# Shaping a minibinder against an iron chaperone

The binder covers a face of β-strands on the target, along with the loops and helical residues at its rim. The target is an iron chaperone from Bacilli, possibly a single domain of it, and the binder is a helical protein of 93 residues.

Target sequence: METHQDFIDQLPTAEQQKRVHEVLTWIHSSFPNLEPVIKWNQPMFSHEDTYIIGLSTAKGHLSISPEVKALETFAGAIDQAGYSRAKGIFRIKWDEPVDYTLLEAIIQYNIDDKAGYKKFWR

Starting binder: ESRLSKFLEKNDGESLDRAFEMVPDIDAKTKDIKKLKKQADELLTKIKNKKISDEDFDKELDELIKAADNIKFDDDQDNDKFGFIQILGTLDQ

In silico complex, binder last:
Amino acid sequence: METHQDFIDQLPTAEQQKRVHEVLTWIHSSFPNLEPVIKWNQPMFSHEDTYIIGLSTAKGHLSISPEVKALETFAGAIDQAGYSRAKGIFRIKWDEPVDYTLLEAIIQYNIDDKAGYKKFWR
Amino acid sequence: ESRLSKFLEKNDGESLDRAFEMVPDIDAKTKDIKKLKKQADELLTKIKNKKISDEDFDKELDELIKAADNIKFDDDQDNDKFGFIQILGTLDQ
């Protein structure tokens, strides 16, 4: 798997393909300096060779993976948006709206907090 | 340059310790995920103890990656999936 489109194309439903395409496109258009990458068959965005955010899919939801530090920092906002979470991910059901204000805040936080960071994972 | 050498060059010990810290966070409710968790822990232990050759590192890492790709993670196992992605991403530079 080489591109974000390759990941989208293998998704089992048109609804999942549309949602994931919308989210990935929004991220790159809103943060054009992030590099779209595929690692371990997952669509991710990096900045200066460090991980910023990535997506995975499950049967019932989209999983957003901003790293544990960002998850803990935004735990209250994620809960307030109505999203369930675990230690390293939060979940958006396929029929739930995406809170792009929240997503923007999380991405900007990671760009700022990881400025000058030299490893891929925090 | 070997994959093990690349990992050791980029890993200042802290990255290896962080990978070890992620293993307990894997809930591993199913037999397949328990097996994968054990494989990851064993590989990390061999690396920490300096008891693995370049050839065995390549073989075991490739086996671990393939095993992770073959698991069908259920909806409530997405955090486990991400945990393995981080462990594998730390090892596979």
């Amino acid at each position: 798997m080489e591109t974000h489109q390759d990941f989208i194309d293998q998704l089992p439903t048109a609804e999942q393909q549309k949602r994931v395409h919308e989210v990935l496109t929004w991220i790159h258009s809103s943060f054009p300096n992030l590099e779209p990458v595929i690692k371990w068959n997952q669509p991710m965005f990096s900045h200066e060779d460090t991980y910023i955010i990535g997506l995975s899919t499950a049967k019932g939801h989209l999983s957003i993976s901003p790293e544990v530090k960002a998850l803990e920092t935004f735990a209250g906002a994620i809960d307030q948006a109505g999203y369930s979470r675990a230690k390293g991910i939060f979940r958006i059901k396929w029929d739930e709206p995406v809170d792009y204000t929240l997503l923007e805040a999380i991405i900007q936080y990671n760009i700022d907090d990881k400025a000058g960071y030299k490893k891929f994972w925090r | 340059e070997s994959r093990l050498s690349k990992f050791l060059e980029k890993n200042d010990g802290e990255s290896l310790d962080r990978a070890f810290e992620m293993v307990p966070d894997i809930d591993a409710k199913t037999k397949d995920i328990k097996k994968l968790k054990k494989q990851a822990d064993e590989l990390l232990t061999k690396i920490k103890n300096k008891k693995i050759s370049d050839e065995d590192f390549d073989k075991e890492l490739d086996e671990l990656i393939k095993a992770a790709d073959n698991i069908k993670f259920d909806d409530d196992q997405d955090n486990d999936k991400f945990g393995f992605i981080q462990i594998l991403g730390t090892l596979d530079q």

Every structure and every effect on binding described here comes from computation, not experiment. Each round mutates the best binder so far, called the incumbent, and is compared with it. Mutations are always in the binder.

## Round 1

Binder Asp25, in helix 2, forms a salt bridge with target Lys87. Loop residue Asp75 lies against target Ala58, Lys59 and His61, hydrogen-bonding to the backbone there. Ile85, in helix 5, rests on target Trp40 and Trp121. Do Asp25Lys, Asp75Trp and Ile85Val together hold the target more firmly?

Prediction: no, less firmly. The variant cannot be placed reliably. Charge repulsion from target Lys87 is one possible cause, but the mutations cannot be separated.

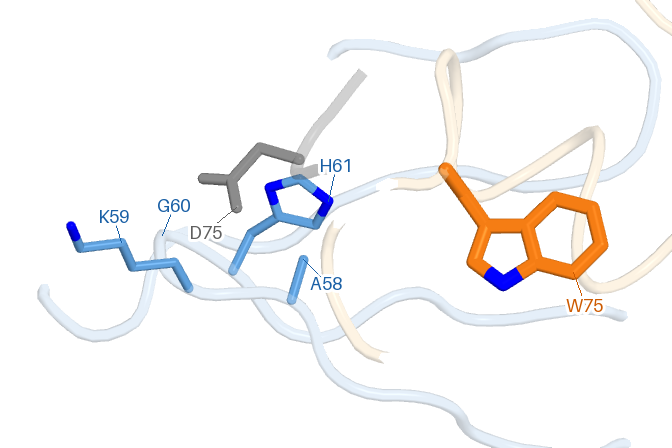
Asp75Trp, laid onto the earlier pose near target Ala58, Lys59, Gly60 and His61, with the old side chain gray, the new one orange and the target blue. Throughout, dashed lines are the polar contacts of just the one model drawn; some don't hold up in repeat predictions, and the text doesn't count them.

## Round 2

Binder loop residue Asp92 has no consistent contact with the target. Is Asp92Met a favourable change?

Prediction: neutral, so the incumbent stays. Methionine only grazes target Trp40, probably burying too little surface to matter, and binder Asp78 stops packing against target Arg91.

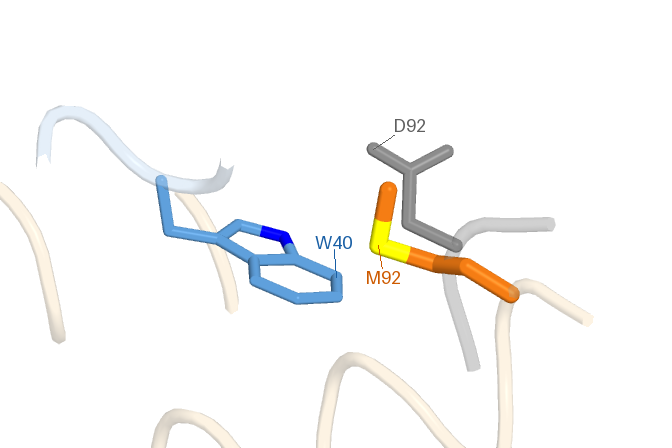
Asp92Met beside target Trp40.

## Round 3

Binder Leu88, in helix 5, just brushes target Trp40. Does Leu88Met give the target a stronger partner?

Prediction: yes, a stronger partner, and Met88 is carried forward. Its contact with Trp40 is just as faint, so the contacts do not explain the gain.

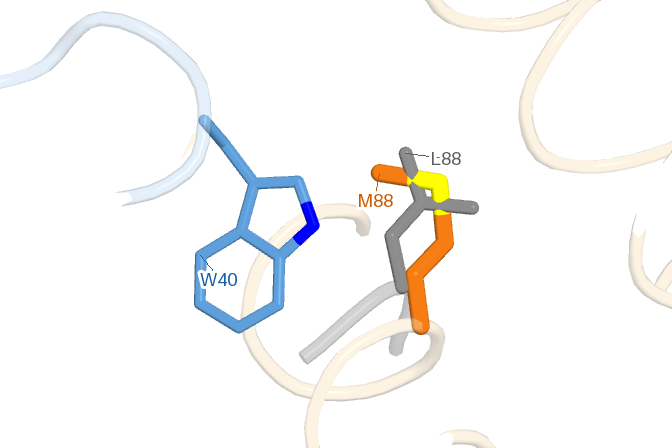
Leu88Met beside target Trp40.

## Round 4

Binder Met22, in helix 2, touches target Val68. In helix 5, Asn79 lies against target Ala86 and Ile89 and hydrogen-bonds to the Gly88 backbone, while Gln86 rests on target Trp121. How do Met22His, Asn79Gln and Gln86Ser affect binding strength?

Prediction: it falls sharply. His22 loses Val68, Gln79 leaves Ile89 and shifts its bond to the target's Lys87 backbone, and Ser86 meets Trp121 only through a backbone hydrogen bond. Lost packing is the likely cost, though no single mutation can be blamed.

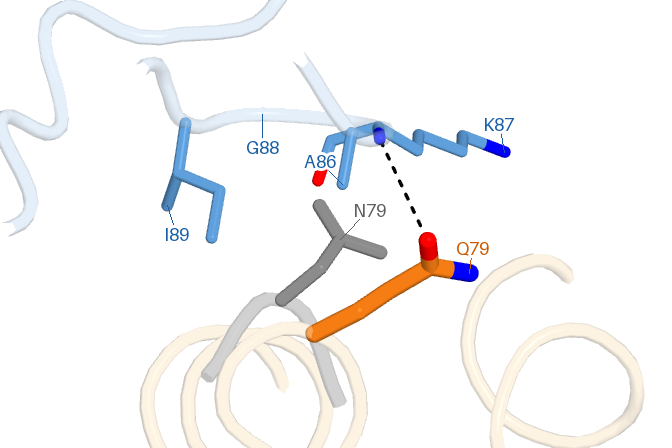
Asn79Gln with target Ala86, Lys87, Gly88 and Ile89.

## Round 5

Binder Ile85 lies against target Trp40 and Trp121. Does Ile85Asn leave the target bound more firmly?

Prediction: no, less firmly. Asparagine keeps Trp40 and hydrogen-bonds to target Gln42, but loses Trp121. A polar bond seems a poor trade for nonpolar contact with both rings.

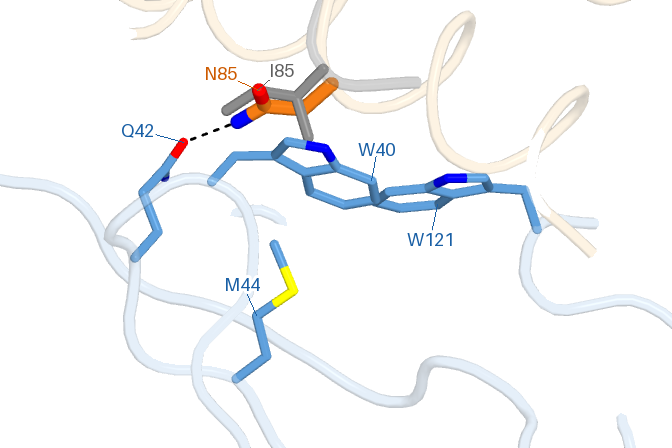
Ile85Asn among target Trp40, Gln42, Met44 and Trp121.

## Round 6

Binder Gln86 leans on target Trp121. Is Gln86Gly favourable for binding?

Prediction: no, unfavourable. Only a backbone hydrogen bond to Trp121 is left. Glycine has no side chain to cover the ring, and it may also loosen helix 5.

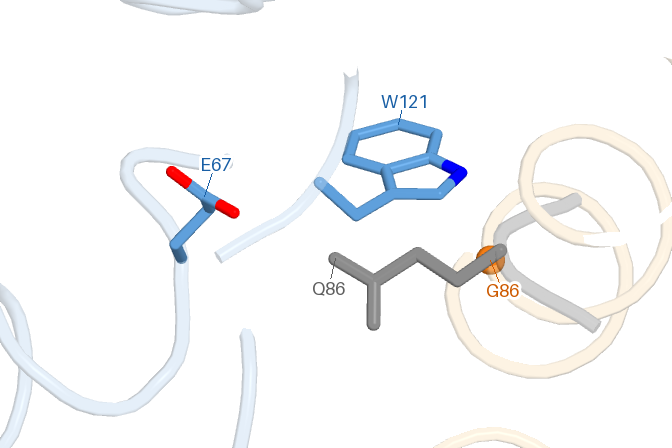
Gln86Gly near target Glu67 and Trp121.

## Round 7

The incumbent still has Gln86 against target Trp121. Does Gln86Ala make a stronger partner?

Prediction: no, a weaker one. Alanine also makes just the backbone bond, and binder Asp78 and Phe82 lose some packing on the target's strands. Since alanine suits helices, the missing side-chain contact is the likelier explanation for both rounds.

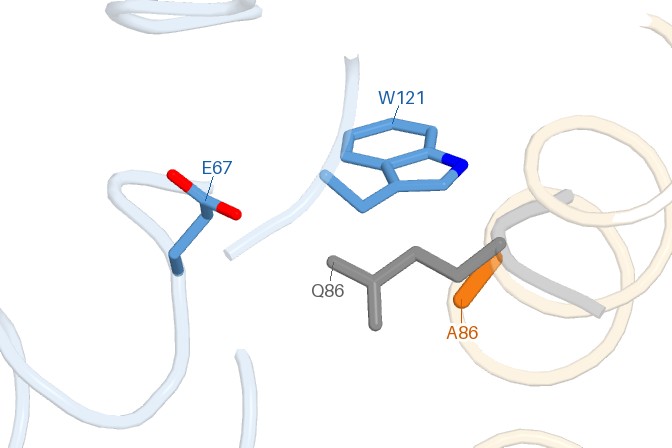
Gln86Ala near target Glu67 and Trp121.

## Round 8

Binder Asp75 sits against target Ala58, Lys59 and His61 and hydrogen-bonds to the backbone of Lys59 and Gly60. What does Asp75Tyr do to binding strength?

Prediction: it drops steeply, and no dependable pose emerges. This incumbent may rely on the small carboxylate to grip the target loop, which a bulky ring would struggle to do.

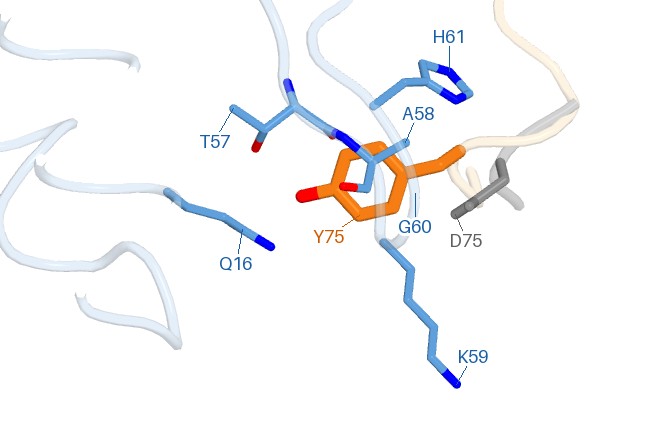
Asp75Tyr, laid onto the earlier pose near target Ala58, Lys59, Gly60 and His61.

## Round 9

Binder Met88 makes glancing contact with target Trp40. Does Met88Glu hold the target more firmly?

Prediction: no, less firmly. Glutamate skims the same ring, so the contacts reveal little. A charge may be costly to shield from water beside this nonpolar surface.

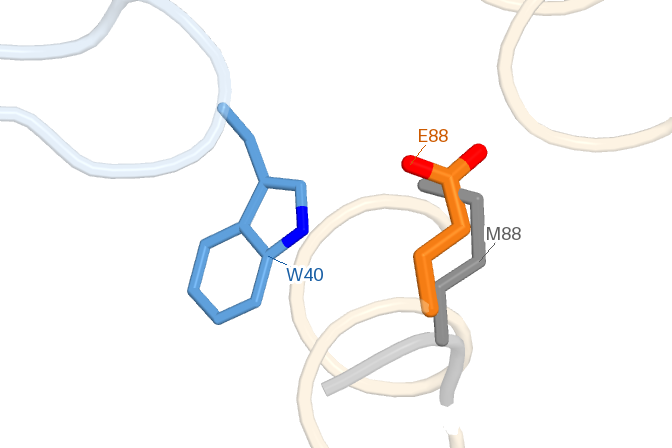
Met88Glu beside target Trp40.

## Round 10

Binder Phe82, in helix 5, sits on target Leu55, Ser56, Ser65 and Ile89. Is Phe82Trp a favourable change?

Prediction: yes, favourable, and Trp82 joins the incumbent. It keeps those contacts, extends to target Gln42, Met44, Tyr51 and Gly54, and hydrogen-bonds to Ser56. The target's small glycine and serines probably leave a hollow that the larger ring fills, while its NH finds a polar partner.

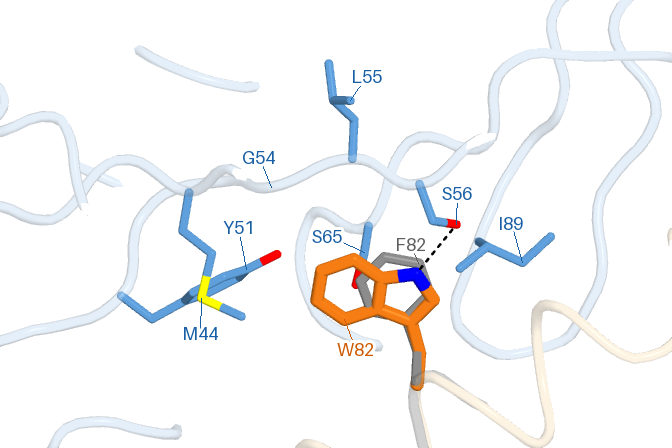
Phe82Trp against target Met44, Tyr51, Gly54, Leu55, Ser56, Ser65 and Ile89.

## Round 11

Binder Arg18, in helix 2, touches target Arg122, Trp82 spans the target's strands, and Gln86 meets target Trp121. Do Arg18Glu, Trp82Thr and Gln86Trp yield a stronger partner?

Prediction: no, a far weaker one, with no trustworthy placement. Threonine is probably too small to stand in for Trp82, but the other mutations may share the blame.

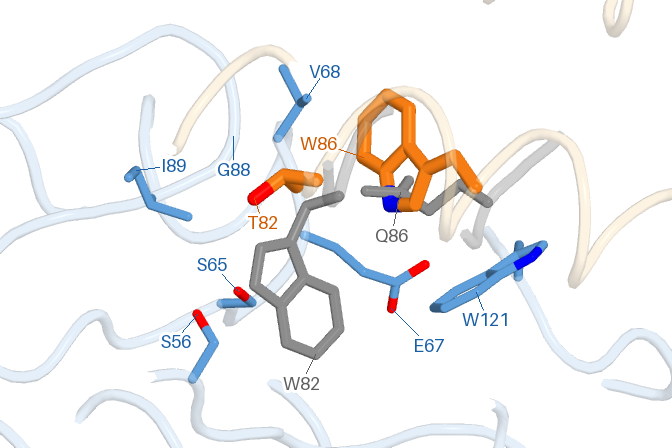
Trp82Thr and Gln86Trp near target Ser56, Ser65, Glu67, Ile89 and Trp121.

## Round 12

Binder loop residue Asp12 forms a salt bridge with target Lys119. How does Asp12Asn affect binding strength?

Prediction: it decreases. Asparagine makes no lasting contact. It is nearly the same shape as aspartate, so the negative charge is probably what counts.

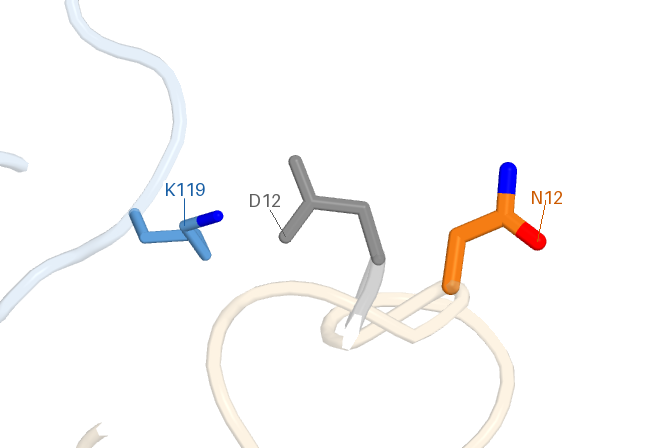
Asp12Asn near target Lys119.

## Round 13

Binder Asp69, in helix 4, grazes target Asn41, Asp75 grips the target loop around Lys59, and Trp82 covers the strands. Do Asp69Asn, Asp75Phe and Trp82Ile bind the target more firmly?

Prediction: no, far less firmly, and the pose becomes uncertain. Isoleucine offers neither tryptophan's broad face nor its hydrogen bond, a plausible cause that this combination cannot isolate.

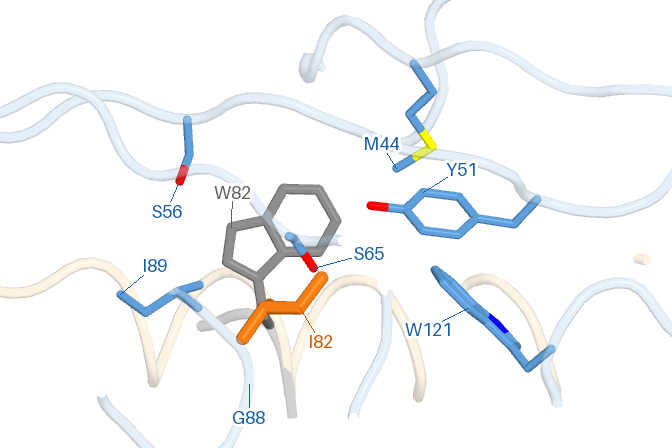
Trp82Ile near target Met44, Tyr51, Ser56, Ser65 and Ile89.

## Round 14

Binder Asp25 pairs with target Lys87, Gly83 in helix 5 has no regular contact, and Gln86 rests on target Trp121. Are Asp25Ala, Gly83Leu and Gln86His favourable together?

Prediction: yes, favourable, and all are carried forward. Ala25 gives up the salt bridge but still touches Lys87, as Leu83 now does. His86 packs against target Glu67 and Trp121 and hydrogen-bonds to the Arg122 backbone. Meanwhile, binder Asp75 lets go of target Gly60 and His61. Added packing may outweigh the lost bonds, but the credit belongs to the set.

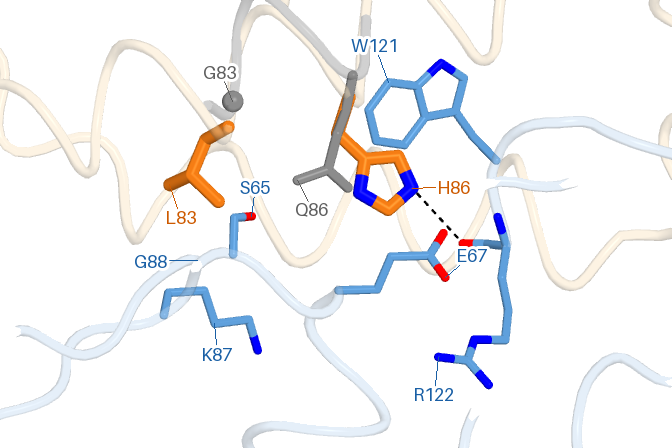
Gln86His and Gly83Leu with target Glu67, Lys87, Trp121 and Arg122.

## Round 15

Binder Asp75 touches target Ala58 and Lys59, bonding to the latter's backbone. Ile85 meets both target tryptophans, and Gly89, in helix 5, brushes Trp121. Do Asp75Val, Ile85Thr and Gly89Met make a stronger partner?

Prediction: no, a much weaker one. Val75 loses the hydrogen bond, Thr85 keeps the tryptophans and bonds to target Gln42, and Met89 reaches target Lys39, Phe120 and Trp121. Binder Asp78 and His86 each lose some packing. The contacts do not readily explain so large a fall.

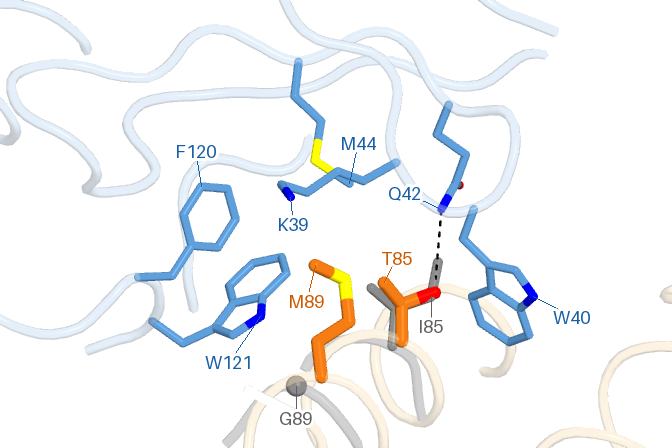
Ile85Thr and Gly89Met with target Lys39, Trp40, Gln42, Phe120 and Trp121.

## Round 16

Binder Asp69 now lightly touches target Trp40. What is the impact of Asp69Asn on binding strength?

Prediction: it is essentially unaffected, and Asp69 stays. Asparagine settles closer against Trp40, but the charge at this edge position seems to matter little.

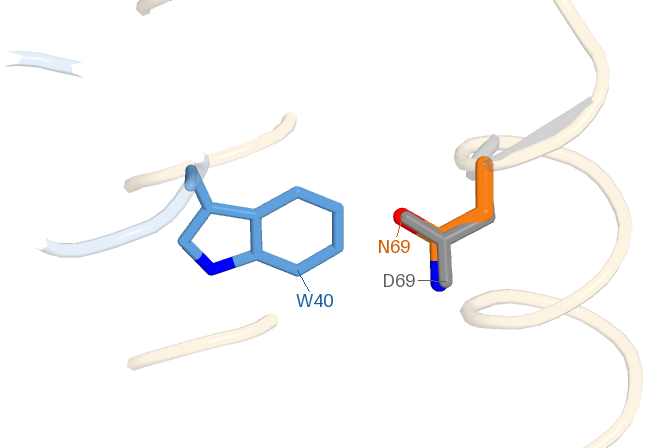
Asp69Asn beside target Trp40.

## Round 17

Binder Asp69 remains at the fringe of target Trp40. Does Asp69Gln hold the target more firmly?

Prediction: no, about as firmly, so it is not kept. Glutamine lies against Trp40. Elsewhere, binder Glu21 gains a salt bridge to target Lys87, Asp12 loses its bridge to target Lys119, and His86 changes partners. These shifts may cancel.

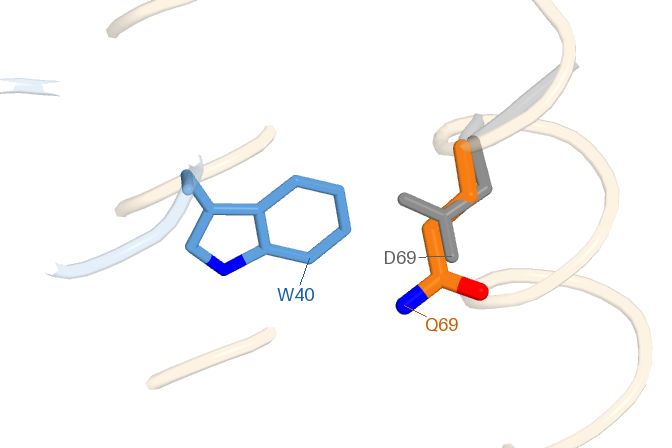
Asp69Gln beside target Trp40.

## Round 18

Binder Asp75 contacts target Ala58 and Lys59, with a hydrogen bond to the Lys59 backbone. Is Asp75Phe a favourable change?

Prediction: neutral, and Asp75 stays. Phenylalanine rests on Lys59 alone. Binder Asp78 loses its links to target His61, Ile89 and Arg91, while binder Arg18 engages target Arg122. Unlike tyrosine in round 8, this ring is tolerated, perhaps because the incumbent now depends less on that loop.

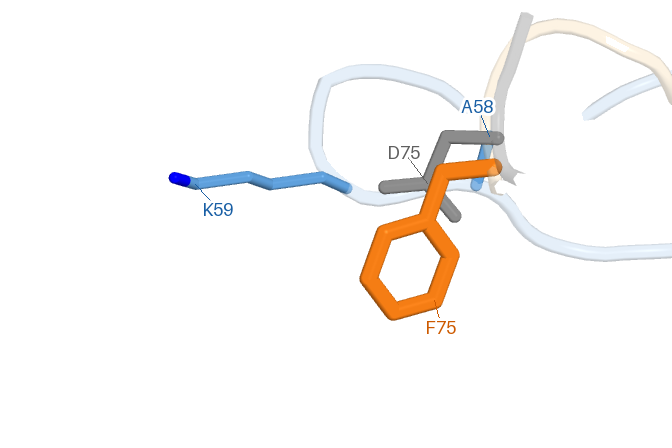
Asp75Phe near target Ala58 and Lys59.

## Round 19

Binder Lys10, in helix 1, packs against target Lys119 and bonds to it through the backbone. Glu21, in helix 2, sits near the like-charged target Glu72, and Ile85 touches both target tryptophans. Do Lys10Arg, Glu21Met and Ile85Val give a stronger partner?

Prediction: no, a weaker one. Arg10 only skims target Lys118 and Lys119, Met21 finds no stable contact, and Val85 loses Trp40. The lost packing may outweigh any relief of charge repulsion.

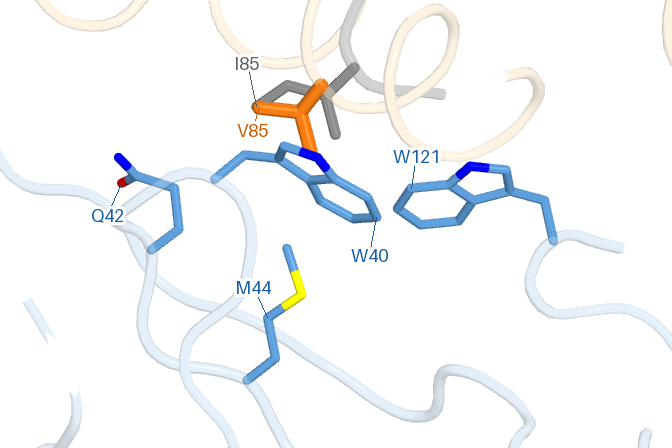
Ile85Val among target Trp40, Gln42, Met44 and Trp121.

## What this target wants

The best design is the incumbent from round 14, carrying Asp25Ala, Phe82Trp, Gly83Leu, Gln86His and Leu88Met. It is predicted to bind far better than the start, with a confidently modelled interface.

Final binder: ESRLSKFLEKNDGESLDRAFEMVPAIDAKTKDIKKLKKQADELLTKIKNKKISDEDFDKELDELIKAADNIKFDDDQDNDKWLFIHIMGTLDQ

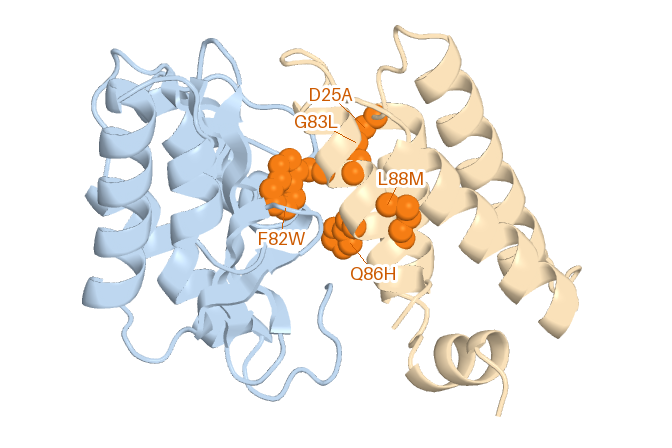
The final complex, with the target pale blue, the binder pale orange and side chains that differ from the start as orange spheres.

The predictions favour an interface built on binder helix 5. Position 82 wants tryptophan, spread across the target's strands and bonded to Ser56. Position 85 suits isoleucine, nonpolar and able to reach both target Trp40 and Trp121. Position 86 needs enough side chain to cover Trp121, as glutamine and histidine have, and position 88 prefers methionine beside Trp40. Ala25 and Leu83 meet target Lys87, though they and His86 were only tested together.

Polar contacts surround this core. The predictions favour a negative charge at binder position 12 for target Lys119. Binder Asp78 bonds to target His61, Ser63 and Arg91, and Asn79 to the backbone of target Lys87 and Gly88, though neither was mutated alone. Positions 69 and 92 appear forgiving, while tolerance for a ring at 75 may depend on the rest of the binder.

The predictions argue against glycine or alanine at 86, asparagine at 85, glutamate at 88 and neutralising Asp12. On the evidence of combined mutations, they also discourage shrinking Trp82.